# A nanobody against sea bass interleukin-2-like protein

The starting design was a 119-residue nanobody that sat against the interleukin-2-like protein of *Dicentrarchus labrax* mainly through CDR2, supported by its other loops and framework.

Target: MEQSFRIALCMCLLIGYLQATPVPTPQSCFEMDDLRFHLLHGSCKNNVTLTTPTNVKETCYSAAMERFMEGLERAQTECNGDNERFSQTLEALKVGNECYKHTNSSQCDLEAETQQFDEFVYATEAFVQLLNTKKRQ

Starting nanobody: EVQLQESGGGLVQAGGSLRLSCAASGRTSSINIVGWFRQAPGKEREFVAEIAWRSGSTYYADSVKGRFTISRDNAKNTVYLQMNSLKPEDTAVYYCAALTYPSYSYNYWGQGTQVTVSS

Backbone model:
Amino acid sequence: MEQSFRIALCMCLLIGYLQATPVPTPQSCFEMDDLRFHLLHGSCKNNVTLTTPTNVKETCYSAAMERFMEGLERAQTECNGDNERFSQTLEALKVGNECYKHTNSSQCDLEAETQQFDEFVYATEAFVQLLNTKKRQ
Amino acid sequence: EVQLQESGGGLVQAGGSLRLSCAASGRTSSINIVGWFRQAPGKEREFVAEIAWRSGSTYYADSVKGRFTISRDNAKNTVYLQMNSLKPEDTAVYYCAALTYPSYSYNYWGQGTQVTVSS
């Protein structure tokens, strides 16, 4: 069993030969297909607007993630839509957020923009993808 | 491109079971999610269940939870919908659909297979 783990580590060192191909993130905290943002798009028939964090500094990623999750919770309440879809995405985000090691900063003054629901969902998805490009823990 | 072929539809008694299959071909490596939808006469097409192609995680509509199970056979590039405890209200044309990145919605659809549940 230990030899299998050491062989796997050696294969990781050989990954350099794959520089010409897309390099997947080996351990992303957020599995994008499991977040199911595609089930949220178009699910809010009301003209709900939400506050999207913008220009987020890396030291404020944790604070921004909380603001995105709060926005989805507000949308869940106000959209009069499929409550289960929101709950599924929020729970998956909580799991990914617990996995992601992040710096807490109470000094975060987050810039924000008011956006329509679908634009907010796109922004949330993009931010989660950004977190996936950062090394875990 | 991706092609999807449904099979397994038919007539079944209420309380019975049926298994639908969705065979994927073409550029199947581009598939992120496969789902099942259904459309009864005079109604909007509705979501039934989906499975993430790589992780195997699933999500179900409330109306089918506990009765339907979606699964994937990696060797056959096939997704199954096992339908148990069928009710007359499950009568519909069932469609297999695939979501390929970067699309934000299901962008490949099968032709549909009829499921009829008699009382």

Residues are numbered sequentially along each chain, without antibody numbering. All structures were computed, and every change in binding reflects a prediction model's assessment of the interface, not a measurement.

The nanobody's Glu50, Ser55, Ser57 and Tyr59 engaged the target's stretch from Asp34 to Leu39, with Tyr59 extending to Glu84, Arg85 and Gln88. Its Ile33 and Leu99 flanked target His38, while Tyr104 lay against target Tyr122 and Glu125. Each design was compared with the parent sequence, the best one so far.

## CDR1 and CDR3

Asn32Ile/Leu99Glu made a far poorer predicted binder. In the parent, Asn32 had grazed target Asp33 and Leu99 had packed against His38, but this design could not be placed with confidence. Putting a carboxylate in a hydrophobic contact near an acidic stretch may have been costly, although Ile32 could share the blame.

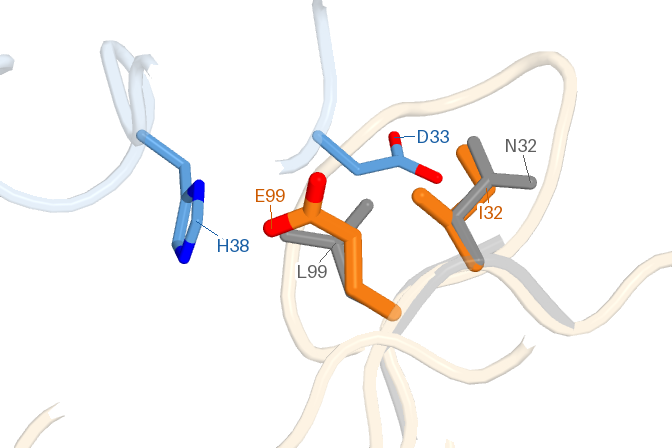
Asn32Ile/Leu99Glu is laid onto the parent's pose near target Asp33 and His38, with old side chains gray, new ones orange and target residues blue. In every panel, a dashed line is a polar contact in that particular model; the text counts only contacts that most of the models share.

With Tyr101Leu/Tyr104Ser, predicted affinity fell. Neither residue at 101 held a steady contact. Ser104 still touched target Tyr122 and hydrogen-bonded to Glu125, perhaps a poor exchange for a broad aromatic ring. Elsewhere, nanobody Ala52 met target Asp33, and Tyr59 moved its hydrogen bond from the target's Arg85 backbone to Asp82.

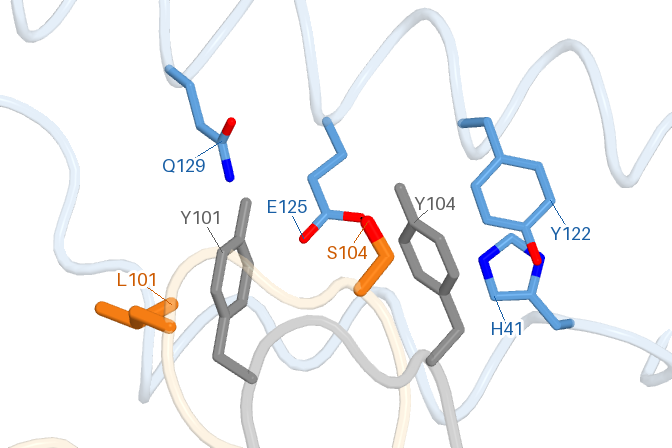
Tyr101Leu/Tyr104Ser is shown with target His41, Tyr122, Glu125 and Gln129.

Tyr104Arg/Ser105Thr gave a better predicted binder and became the parent sequence. Arg104 kept the packing on target Tyr122 but not on Glu125, and position 105 had no steady contact before or after. These contacts did not explain the gain, though a positive charge may have suited the acidic surroundings.

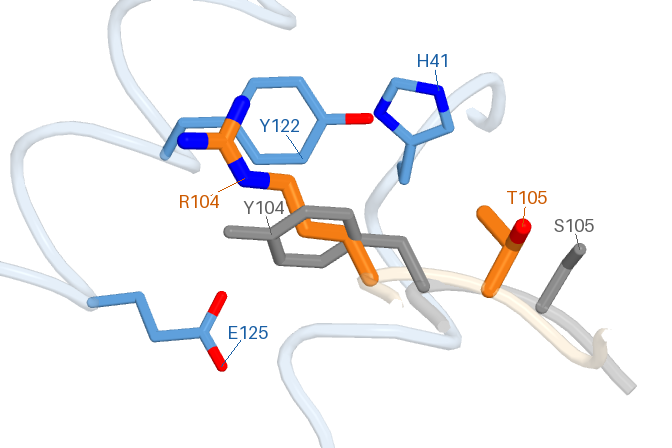
Tyr104Arg/Ser105Thr is shown with target His41, Tyr122 and Glu125.

## CDR2 and CDR3 around Asp34, Arg36 and His38

Predicted affinity dropped sharply with Ser57Phe/Tyr106Phe, and no reliable pose emerged. Ser57 had hydrogen-bonded to target Asp34 and Arg36, whereas Tyr106 had only brushed His38. The likelier cause was Phe57, which put a bulky ring without a hydroxyl into a polar site.

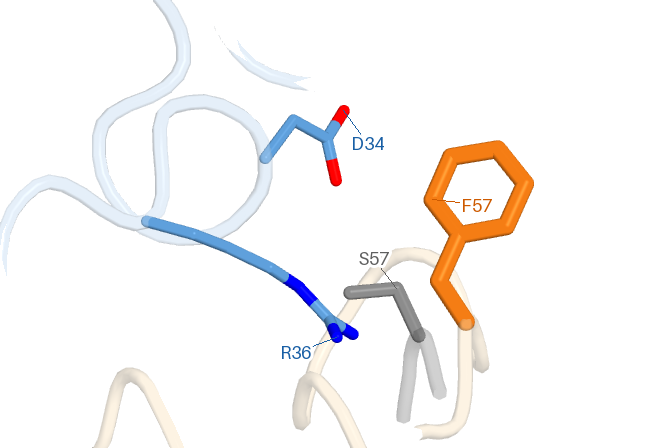
Ser57Phe is shown with target Asp34 and Arg36.

Tyr59Met/Arg104Tyr was also a much poorer predicted binder. Met59 retained tyrosine's packing on target Arg36, Leu39, Arg85 and Gln88 and added Glu84. The restored Tyr104 touched Glu125 instead of Tyr122, and nanobody Ile33 lost target His38. A flexible methionine may have covered the patch less snugly than a flat ring, but the design also gave up the charge at 104.

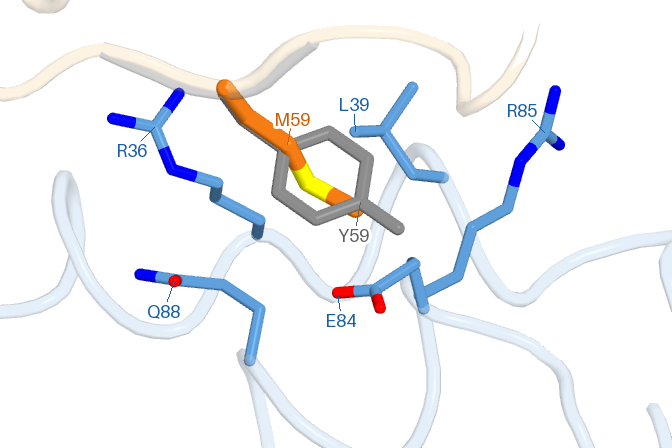
Tyr59Met is shown with target Arg36, Leu39, Glu84, Arg85 and Gln88, the old binder laid onto the new pose.

Leu99Gln/Tyr106Arg lowered predicted affinity. Gln99 only skimmed target His38, where leucine had packed, and Arg106 lost tyrosine's light touch on it. Nanobody Arg104 left target Tyr122 for a salt bridge with Asp33. That ion pair apparently did not make up for the lost packing.

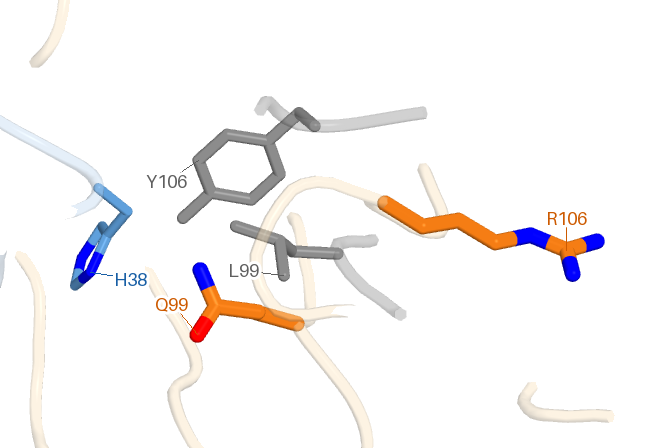
Leu99Gln/Tyr106Arg is shown with target His38.

Ser55Ile/Ser57Phe produced a far poorer predicted binder whose placement was uncertain. Both serines had hydrogen-bonded to target Asp34, and Ser57 to Arg36 as well. Hydrophobic side chains cannot replace such bonds and may have crowded the charged groups. Phe57 again had a companion substitution, so its own cost remained unknown.

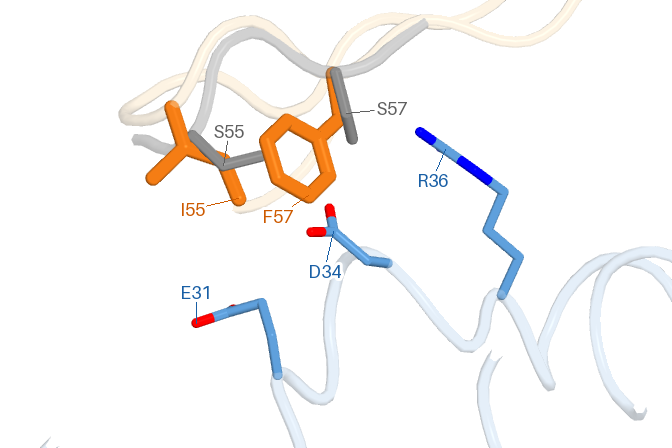
Ser55Ile/Ser57Phe is laid onto the parent's pose near target Glu31, Asp34 and Arg36.

For Tyr59Gln/Tyr101Asn, predicted affinity fell steeply. Gln59 kept target Leu39 and hydrogen-bonded to Gln88, but no longer packed on Arg36 or Arg85. Asn101 lost the hydrogen bond that Tyr101 made to target Asp33 in this parent. The reduced coverage at 59 suggested that the site favored a broad side chain.

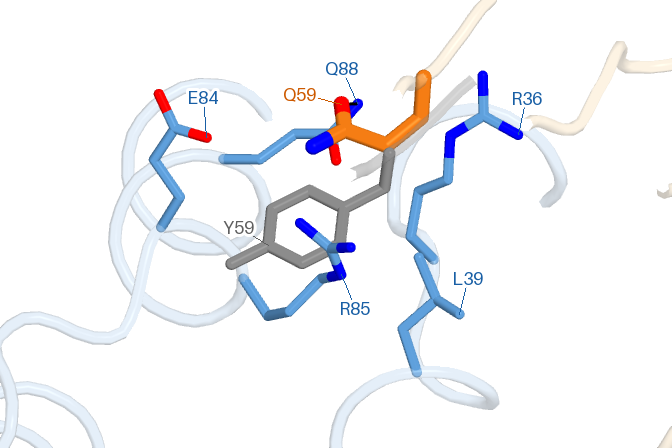
Tyr59Gln is shown with target Arg36, Leu39, Glu84, Arg85 and Gln88.

## Positions 50 and 33 beside Arg36 and His38

Glu50Tyr/Arg104Lys was a poorer predicted binder. Glu50 had formed a salt bridge with target Arg36, hydrogen-bonded to His38 and packed on Leu39. The nanobody now adopted a different pose: Tyr50 met target Leu130 and Lys134, while Lys104 left Tyr122 for Ser28 and a salt bridge with Glu31. Losing the charge at 50 may have removed an anchor for the original orientation.

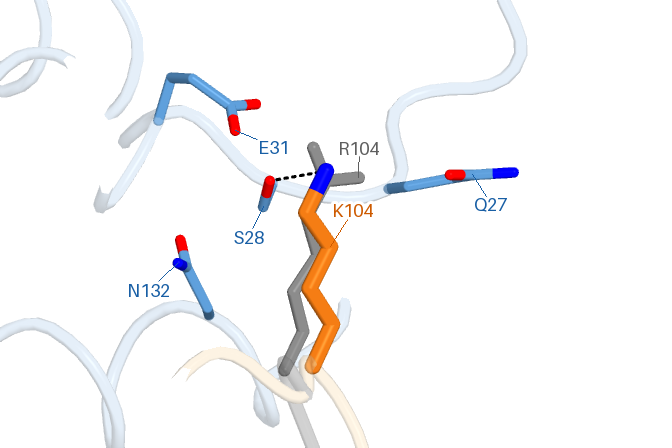
Arg104Lys is shown with target Gln27, Ser28, Glu31 and Asn132, the old binder laid onto the new pose.

Glu50Trp/Ala52His brought a large fall in predicted affinity and left no trustworthy pose. Tryptophan could not pair with target Arg36 as glutamate had. Ala52 had sat just within reach of target Asp33, Asp34 and Arg36, so histidine may have added crowding.

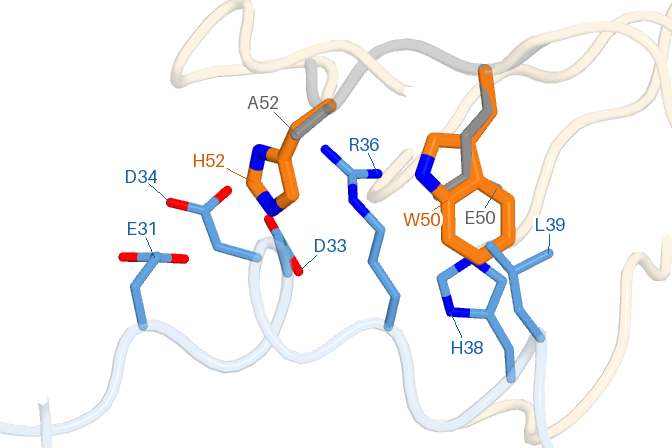
Glu50Trp/Ala52His is laid onto the parent's pose near target Asp33, Asp34, Arg36, His38 and Leu39.

The Ile33Leu/Tyr101Asn design was a much poorer predicted binder. Nanobody Ile33 had packed on target Asp33 and His38, but leucine kept only His38. Asn101 again lacked tyrosine's hydrogen bond, so both positions had lost their hold on target Asp33.

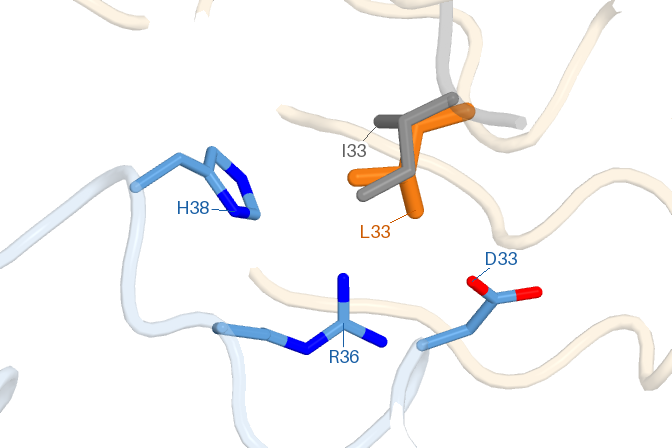
Ile33Leu is shown with target Asp33, Arg36 and His38.

Predicted affinity fell a long way with Glu50Asp/Arg104Lys. Asp50 preserved the salt bridge to target Arg36 but lost His38 and Leu39, while Lys104 stayed on Tyr122 and added a hydrogen bond. Aspartate is one methylene shorter than glutamate, which suggested that reach mattered at 50 as well as charge.

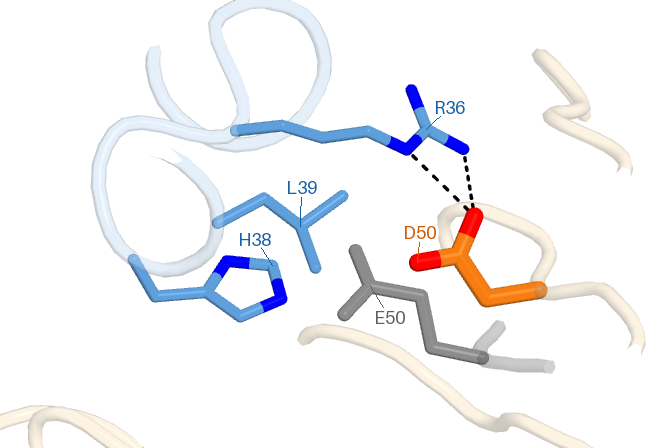
Glu50Asp is shown with target Arg36, His38 and Leu39.

Ile33Ala/Tyr101Met yielded a poorer predicted binder. Neither new residue held a steady contact, removing their predecessors' links to target Asp33 and His38, and nanobody Glu50 slipped off target Leu39. Alanine was probably too short to fill the space.

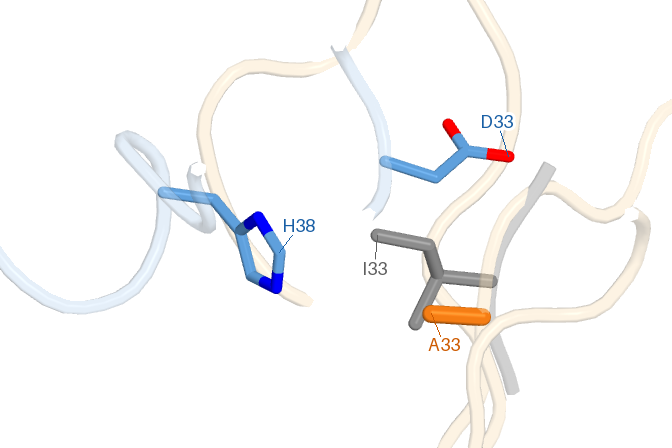
Ile33Ala is shown with target Asp33 and His38.

With Ile33Asn/Tyr101Asn, predicted affinity rose, and this design became the parent sequence. Nanobody Asn33 gave up target His38 but packed on Asp33 and hydrogen-bonded to its backbone, while Asn101 lost tyrosine's bond to that residue. Nanobody Ala52 also settled against target Asp33, although Glu50 lost packing on Arg36 and Leu39, and Arg104 on Tyr122.

This design differed from Ile33Leu/Tyr101Asn only at position 33, so asparagine accounted for the wide gap between them. Its amide could bond to the target's backbone, which leucine's side chain could not.

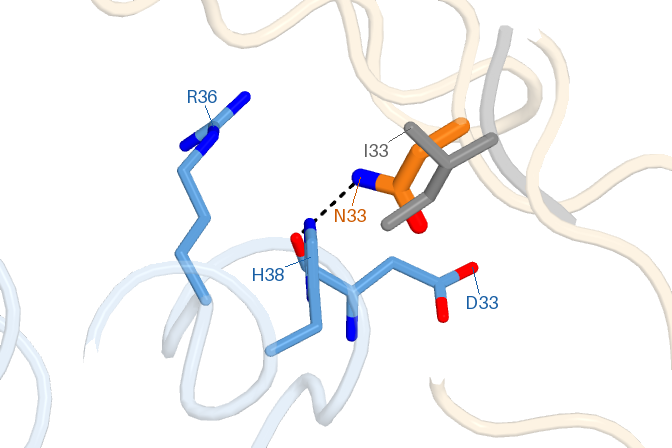
Ile33Asn is shown with target Asp33, Arg36 and His38.

## The tyrosines at 59 and 106

Tyr59Met/Tyr106Thr reduced predicted affinity. Met59 still lay across target Arg36, Glu84, Arg85 and Gln88, but lost Leu39 and the hydrogen bond to the Arg85 backbone. Thr106 only grazed target His38, against which Tyr106 packed in this parent. Either lost ring could have contributed.

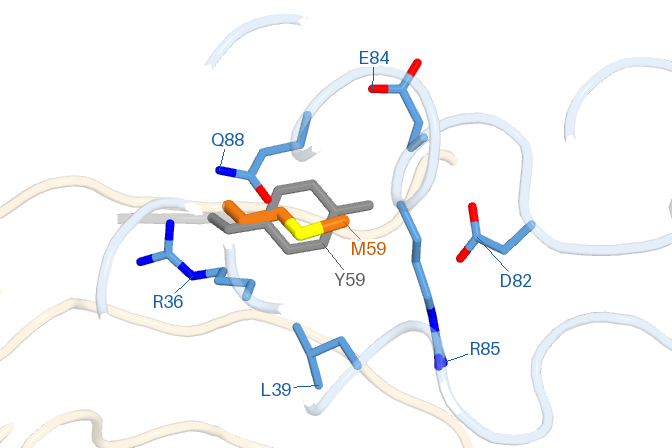
Tyr59Met is shown with target Arg36, Leu39, Asp82, Glu84, Arg85 and Gln88.

## The resulting interface

The best design carried Ile33Asn/Tyr101Asn/Tyr104Arg/Ser105Thr and was a far better predicted binder than the start.

Its sequence: EVQLQESGGGLVQAGGSLRLSCAASGRTSSINNVGWFRQAPGKEREFVAEIAWRSGSTYYADSVKGRFTISRDNAKNTVYLQMNSLKPEDTAVYYCAALTNPSRTYNYWGQGTQVTVSS

In its confidently modelled interface, the nanobody's Asn32, Asn33 and Ala52 gathered around target Asp33, which also formed a salt bridge with nanobody Arg54. Arg104 paired with target Glu125. From the framework, Phe47 packed on target Leu39 and Lys65 paired with Glu84, although Asp62 remained close to that same negative charge.

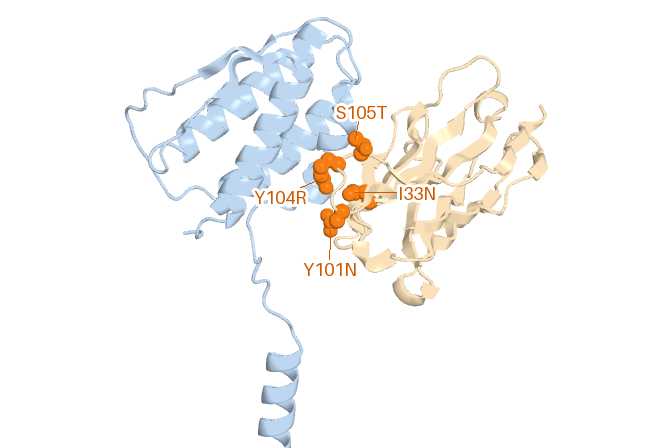
The final complex is shown with the target pale blue, the nanobody pale orange and side chains that differ from the start as orange spheres.

## What this target wants

Because substitutions came in pairs, most single-position preferences were inferences. The predictions favored an intact CDR2 core: glutamate at 50, long enough to reach both target Arg36 and His38; small hydroxyl side chains at 55 and 57 for target Asp34; and tyrosine at 59, spanning target Arg36, Leu39 and the Glu84–Gln88 helix.

Around that core, they favored asparagine at 33 for the target's Asp33 backbone, leucine at 99 and tyrosine at 106 against target His38, and arginine at 104 near target Glu125. Positions 101 and 105 made no steady contact in the best design.

The predictions argued against bulky side chains at 50, 52, 55 and 57, a shorter acid at 50, loss of the ring at 59, and polar replacements at 99.